A lone histidine is the only aromatic residue in this binding site, and it sits on a helix beside a strand rich in arginine and valine. The target is a bacterial DUF5615 family PIN-like protein.

Target sequence: MTLLVDMNLPPTFASALESAGFSAVHWSDVGAPTADDFEILAWARQHGRVLITHDLDFSAILAASGDDAPSVVQLRAQDMLAPQLLQIVRMALTQHAAQIRRGALLSINEAGTRVRVLPLNR

Starting minibinder: MSALEKLRSRGYRVYKELVGYYARDEETRTSYIKLSGDVSREKALEELFEFIKKESPERSKNLPKLKGEI

Co-folded model of the target and the binder:
Amino acid sequence: MTLLVDMNLPPTFASALESAGFSAVHWSDVGAPTADDFEILAWARQHGRVLITHDLDFSAILAASGDDAPSVVQLRAQDMLAPQLLQIVRMALTQHAAQIRRGALLSINEAGTRVRVLPLNR
Amino acid sequence: MSALEKLRSRGYRVYKELVGYYARDEETRTSYIKLSGDVSREKALEELFEFIKKESPERSKNLPKLKGEI
């Protein structure tokens, strides 16, 4: 699977994901820093990339659109250090790979992970 | 009631995962996973139930057991 890292995570997080064996790009390398959430989501869908983000607004966009892609990983643990976040993302992508390939919204915090199959409005 | 029974009574099917358990709600197509470290099965299931309580509304269901479910 291939990944897109949102502007609310640092470019070094995308580099860390590549070092861990994923194909990852940061939004700053492919689009305008002023892009809104709709543009970022559409780009991820068009390019078959899983979006990794701290932003909670993407779930509302997916629910309203009824789209079955892209898969989104929402990190609701903004106080976590980058190595902990990387481990959480690595484990989630490995454990839920089949669901992510079909289309899923993952919400991850310190307490656990919620996985919802896309489309959300179904 | 045990944590497993509480989860099932809320309509979740519970499965063993590599590093814990997950609870699946087929009606909403939602799964909840809690990584529990080196704890007993009972403690792991209690932690999963507490996570779900915070994340979802209370409801009551009576589901037959499926293949692979614990």

Every structure and every effect on binding described here comes from computational prediction, with nothing measured.

The binder's third strand pairs with the target's strand: binder R29, S31 and I33 make backbone hydrogen bonds to target V117, V115 and T113. Binder T30 and Y32 lie against target R114, and binder E55 forms a salt bridge with target R76. Each design alters the parent sequence, meaning the best one so far. All substitutions are in the 70-residue binder, and every residue numbered above 70 is the target's.

## Design 1: position 51

F to M at position 51 is predicted to weaken binding. From the binder's second helix, F51 covers target A111, G112 and T113. With methionine, no reliable complex is modelled, which suggests that a flexible chain cannot replace a flat ring over these small residues.

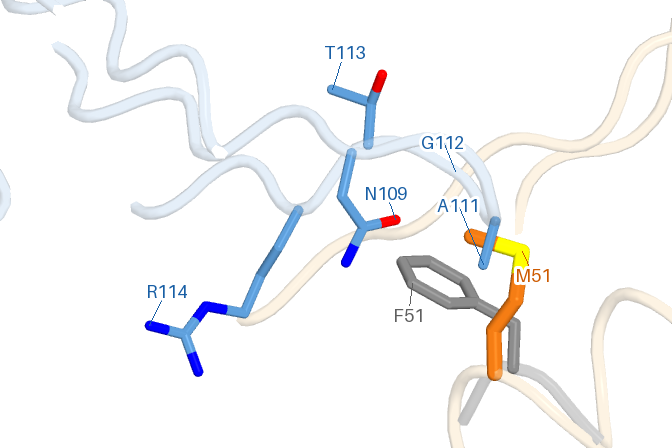
F to M at position 51 near target A111, G112 and T113, with the old side chain gray, the new one orange and target residues blue. Only one of the repeated predictions is pictured each time, with dashes for its possible hydrogen bonds; the discussion ignores those that don't recur across predictions.

## Design 2: positions 29 and 51

R to K at position 29 with F to W at position 51 scores below the parent sequence. R29 rests against target V117, and F51 against the stretch around G112. The variant's placement is uncertain, and either substitution could be responsible.

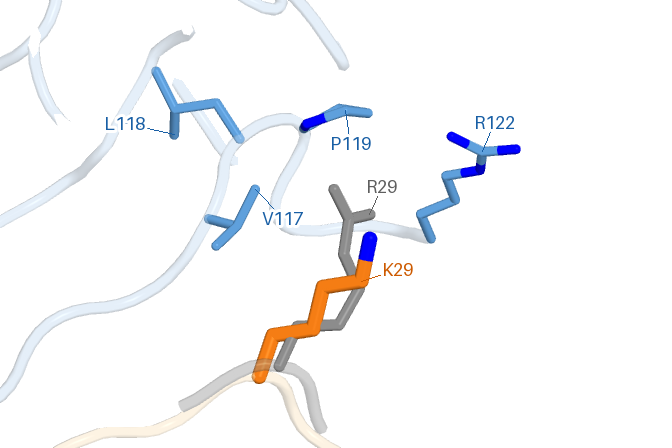
R to K at position 29, near target V117 and R122.

## Design 3: position 29

R to K at position 29, alone, is inferior by the score, again without a dependable pose. Lysine keeps the positive charge near target R122, so charge is an unlikely explanation. Arginine's longer side chain and flat tip may fit better against V117.

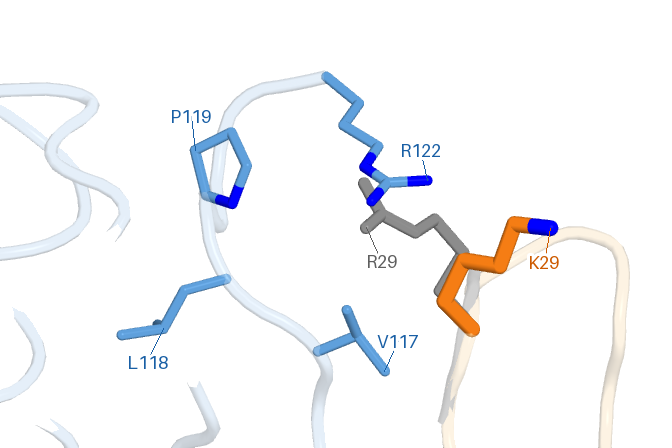
R to K at position 29, beside target V117, P119 and R122.

## Design 4: positions 33 and 51

I to T at position 33 with N replacing F at position 51 is a poorer predicted binder. I33 touches target H96 and T113, and F51 also covers T113. Making both smaller and polar may strip away too much nonpolar contact, but no trustworthy pose is available to show this. The starting sequence remains the parent.

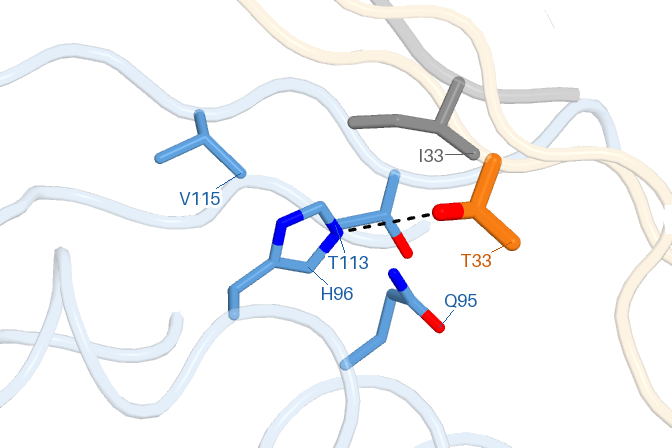
I to T at position 33, near target H96 and T113.

## Design 5: positions 33 and 35

I to S at position 33 with L to Q at position 35 is predicted to strengthen binding. S33 keeps the backbone pairing with target T113 and hydrogen-bonds to H96, where isoleucine only packed. L35 merely grazed target M91 and Q95, whereas Q35 lies against I88 and M91 and hydrogen-bonds to the I88 backbone. Either polar link could contribute, and both substitutions are carried forward.

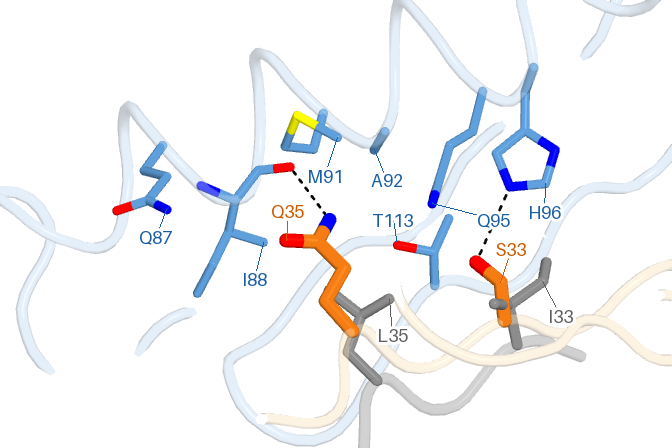
I to S at position 33 and L to Q at position 35, with target I88, M91 and H96.

## Design 6: position 27

E to Q at position 27 scores level with the parent sequence. This binder loop position makes no lasting target contact with or without its charge. The substitution is not kept.

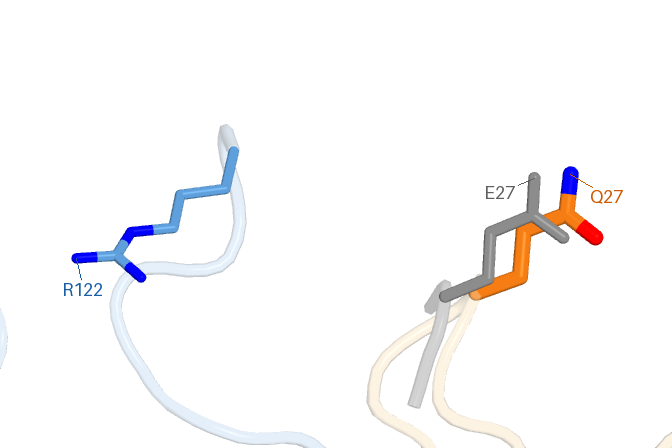
E to Q at position 27, with target R122.

## Design 7: position 35

Q to Y at position 35 is predicted to be harmless, but brings no gain. Tyrosine still meets target M91 but gives up the contacts with I88. Meanwhile, binder V19 replaces E17 against target Q95. These exchanges may roughly cancel, and Q35 stays.

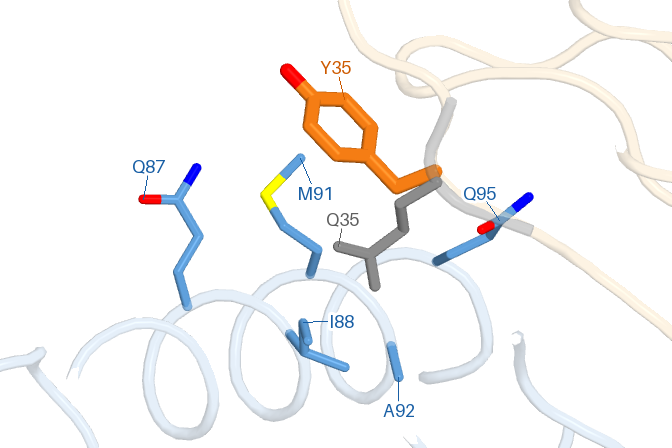
Q to Y at position 35, near target I88 and M91.

## Design 8: position 18

L to I at position 18 leaves predicted binding about the same. In this binder loop, leucine only brushes target Q95 and isoleucine makes no consistent contact, so little seems to be at stake. L18 is retained.

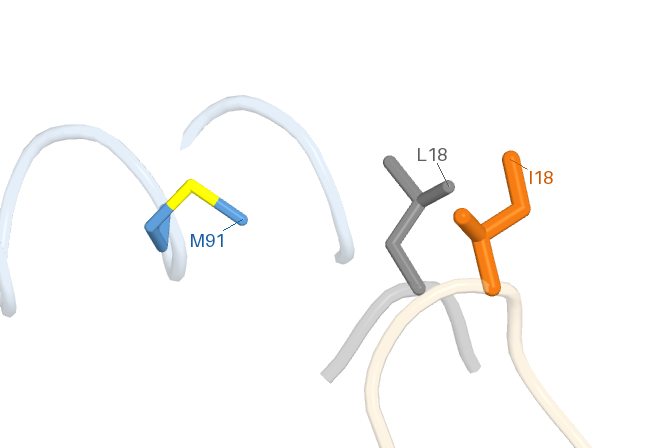
L to I at position 18, with target M91.

## Design 9: position 35

Q to K at position 35 is far inferior by the score. Glutamine bonded to the target's I88 backbone and packed beside M91, while the lysine variant has no credible pose. A full charge probably suits this largely nonpolar helix face poorly.

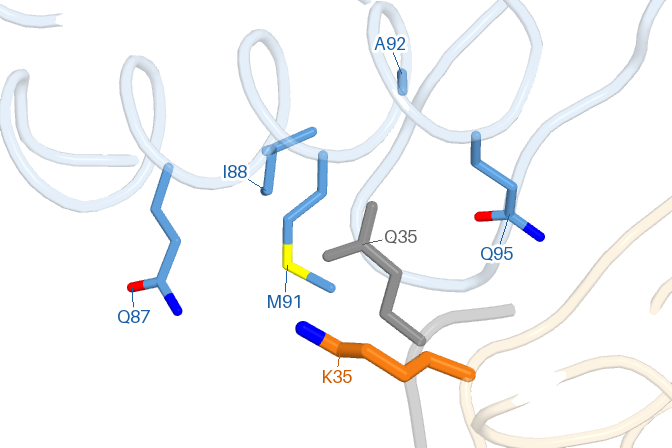
Q to K at position 35, near target I88, M91 and A92.

## Design 10: position 31

S to T at position 31 is predicted to be helpful. The backbone pairing with target V115 persists and a hydrogen bond to target Q99 appears, although binder R29 stops packing against R122. Threonine's branched side chain also favors strand geometry, which may steady the pairing. T31 joins the parent sequence.

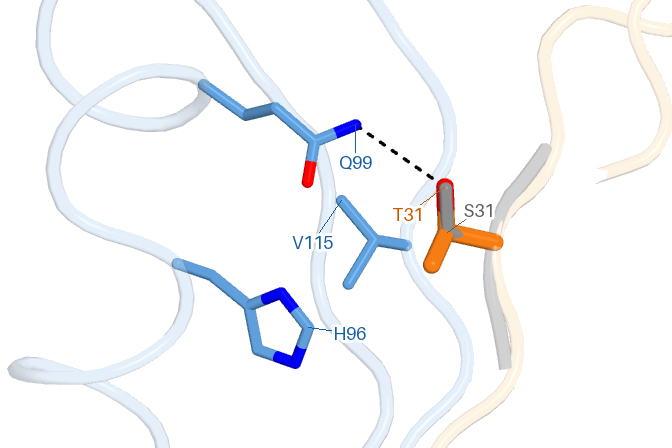
T replacing S at position 31, near target Q99 and V115.

## Design 11: positions 34 and 35

K to D at position 34 with Q to E at position 35 scores far below the parent sequence. The binder shifts: position 34 leaves target A111 for V117 and a salt bridge with R122, while position 35 leaves the helix for a salt bridge with R116. Binder R29 loses its pairing with V117. The acids may be drawn toward the target's arginines at the cost of the original strand alignment.

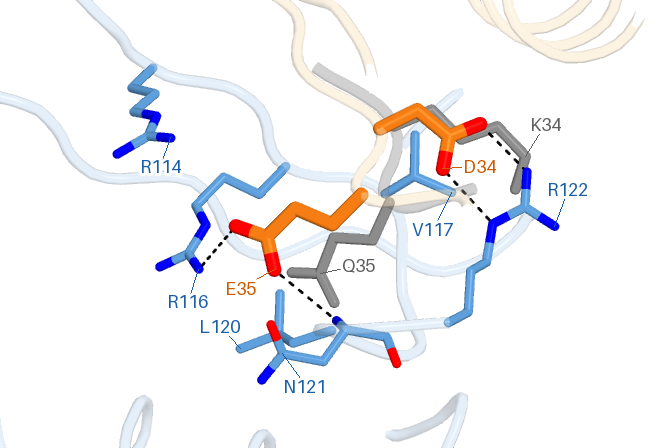
K to D at position 34 and Q to E at position 35, with target R116, V117 and R122.

## Design 12: position 34

K to R at position 34 is neutral by the score. Both long, basic side chains touch target A111 and hydrogen-bond to its backbone. Losing the contacts of binder R29 with target P119 and binder Q35 with target I88 has little apparent cost. The parent is unchanged.

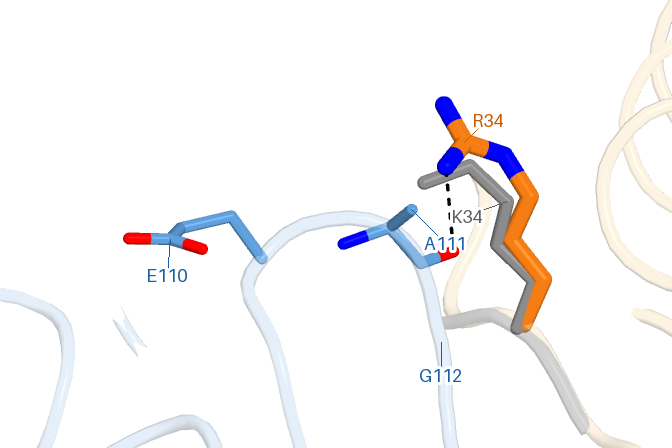
K to R at position 34, beside target A111.

## Design 13: positions 22 and 34

Y to H at position 22 with K to Y at position 34 is a better predicted binder. On the second strand, Y22 had no stable target contact, but H22 packs against Q95 and hydrogen-bonds to it. Binder E17, L18 and G20 also engage Q95, whose amide can both donate and accept hydrogen bonds.

Y34 only skims target A111, and the hydrogen bonds from binder R29, T31 and S33 to target P119, Q99 and H96 disappear. The network around Q95 plausibly outweighs these losses, though neither substitution is tested alone. Both are carried forward.

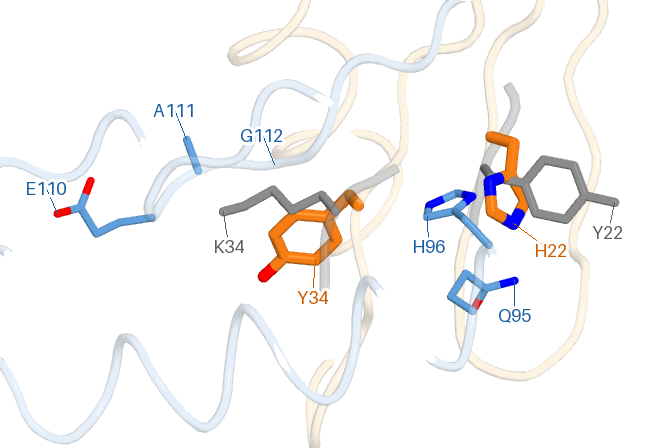
Y to H at position 22 and K to Y at position 34, with target Q95 and A111.

## Design 14: position 51

F to W at position 51 is predicted to weaken binding greatly. The larger ring keeps target G112 and T113 but trades A111 for R114, and binder E17, L18 and G20 lose Q95. The extra bulk may tilt the binder away from the target helix, so F51 stays.

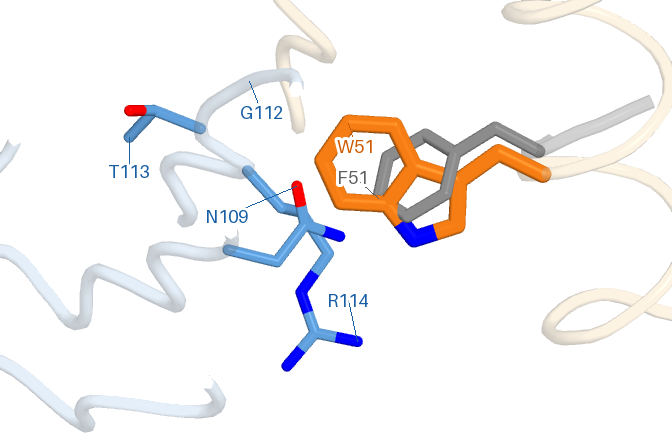
F to W at position 51, near target G112, T113 and R114.

## Design 15: positions 33 and 35

S to A at position 33 with Q to K at position 35 is a much poorer predicted binder. A33 preserves the backbone bond to target T113. Q35, by now bonded to the M91 backbone and lying against M91 and Q95, gives way to a lysine that hardly reaches A111. Binder E17, L18 and G20 also release Q95. Design 9 makes lysine the likelier cause, although alanine may contribute.

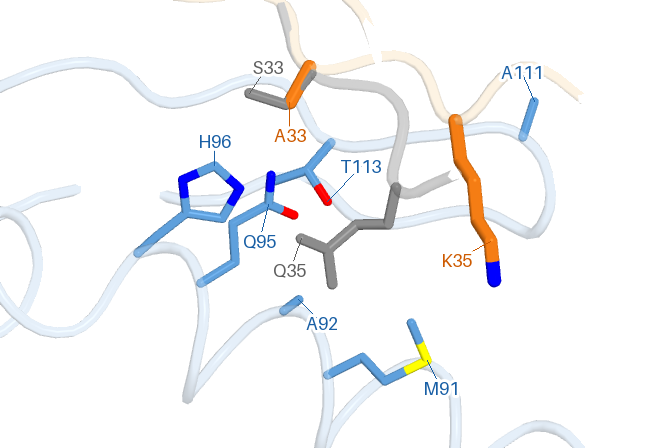
S to A at position 33 and Q to K at position 35, with target M91, Q95 and T113.

## Design 16: position 32

Y to I at position 32 is predicted to be very harmful. Tyrosine lies against target R114, whereas isoleucine touches V115 in a different binding pose. An aromatic face is a good partner for arginine, and may help hold the strands in register.

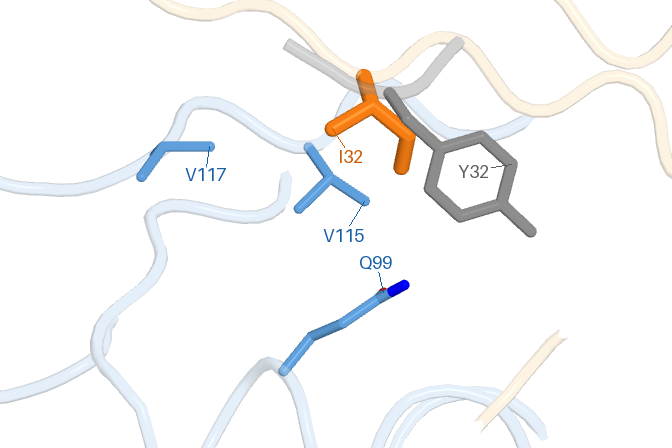
Y to I at position 32, with target V115 and V117.

## Design 17: positions 17 and 31

E to P at position 17 with T to L at position 31 scores well below the parent sequence. Position 17 loses its backbone hydrogen bond to target Q95, and binder L18, G20 and H22 lose contacts there too. L31 still pairs with target V115, and new bonds to A111 and N109 do not compensate. Proline, lacking a backbone NH, may disrupt the first strand, but leucine's part cannot be separated.

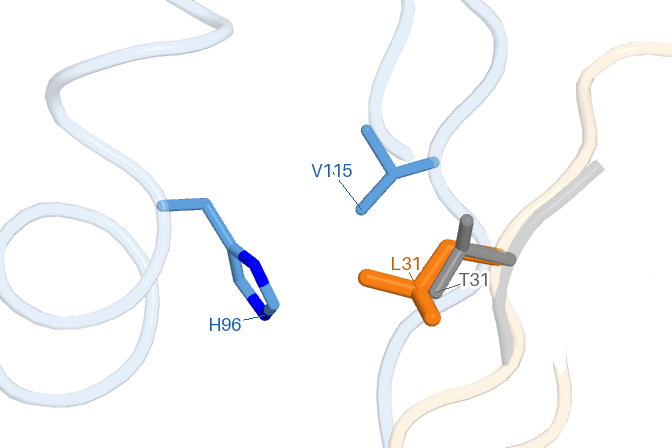
T to L at position 31, near target H96 and V115.

## Design 18: position 35

Q to F at position 35 is superior by the score and is kept. Phenylalanine gives up the hydrogen bond to the target's M91 backbone but spreads over M91, A92 and Q95. Binder V19 gains M91, and E17 now packs against and hydrogen-bonds to Q95 as the E17 and G20 backbone bonds lapse. Broader nonpolar contact probably helps. Tyrosine was only neutral here, perhaps because of its hydroxyl or its different parent sequence.

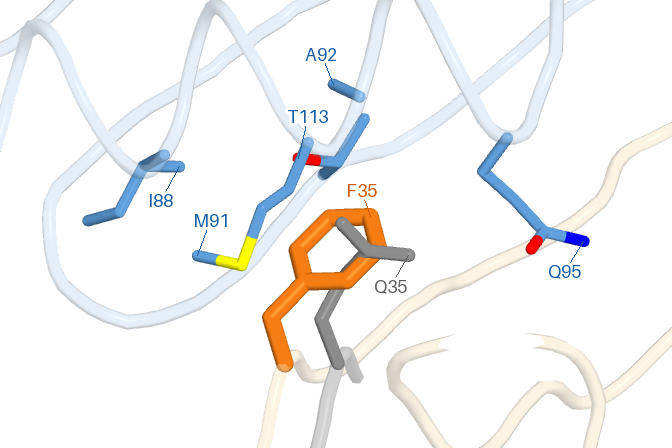
Q to F at position 35, near target M91, A92 and Q95.

## What the target wants

Design 18 is the best overall, with a confidently modelled interface and a score far above the start. It carries H22, T31, S33, Y34 and F35.

Final sequence: MSALEKLRSRGYRVYKELVGYHARDEETRTTYSYFSGDVSREKALEELFEFIKKESPERSKNLPKLKGEI

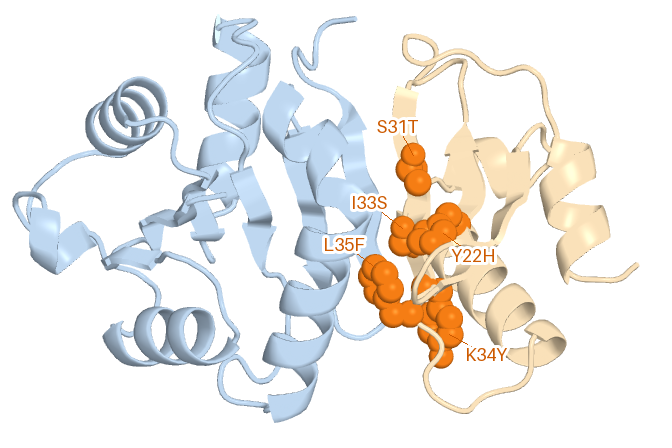
The final complex, with the target pale blue, the binder pale orange and the substituted side chains as orange spheres.

The predictions favor a binder that pairs with the target strand from T113 to V117 while gripping the neighboring helix. Along the binder strand, they favor arginine at 29 against V117, threonine at 31, tyrosine at 32 against R114, and serine at 33 within reach of H96. Phenylalanine suits both position 35, over M91 and A92, and position 51, over A111 to T113. Binder E17, L18 and H22 surround target Q95, and E55 retains its salt bridge with R76.

The predictions argue against lysine at 29 or 35, acids together at 34 and 35, methionine or tryptophan at 51, isoleucine at 32, and proline at 17 combined with leucine at 31. Above all, they favor keeping strand pairing and helix contact together, since new bonds gained at the expense of either generally do not pay.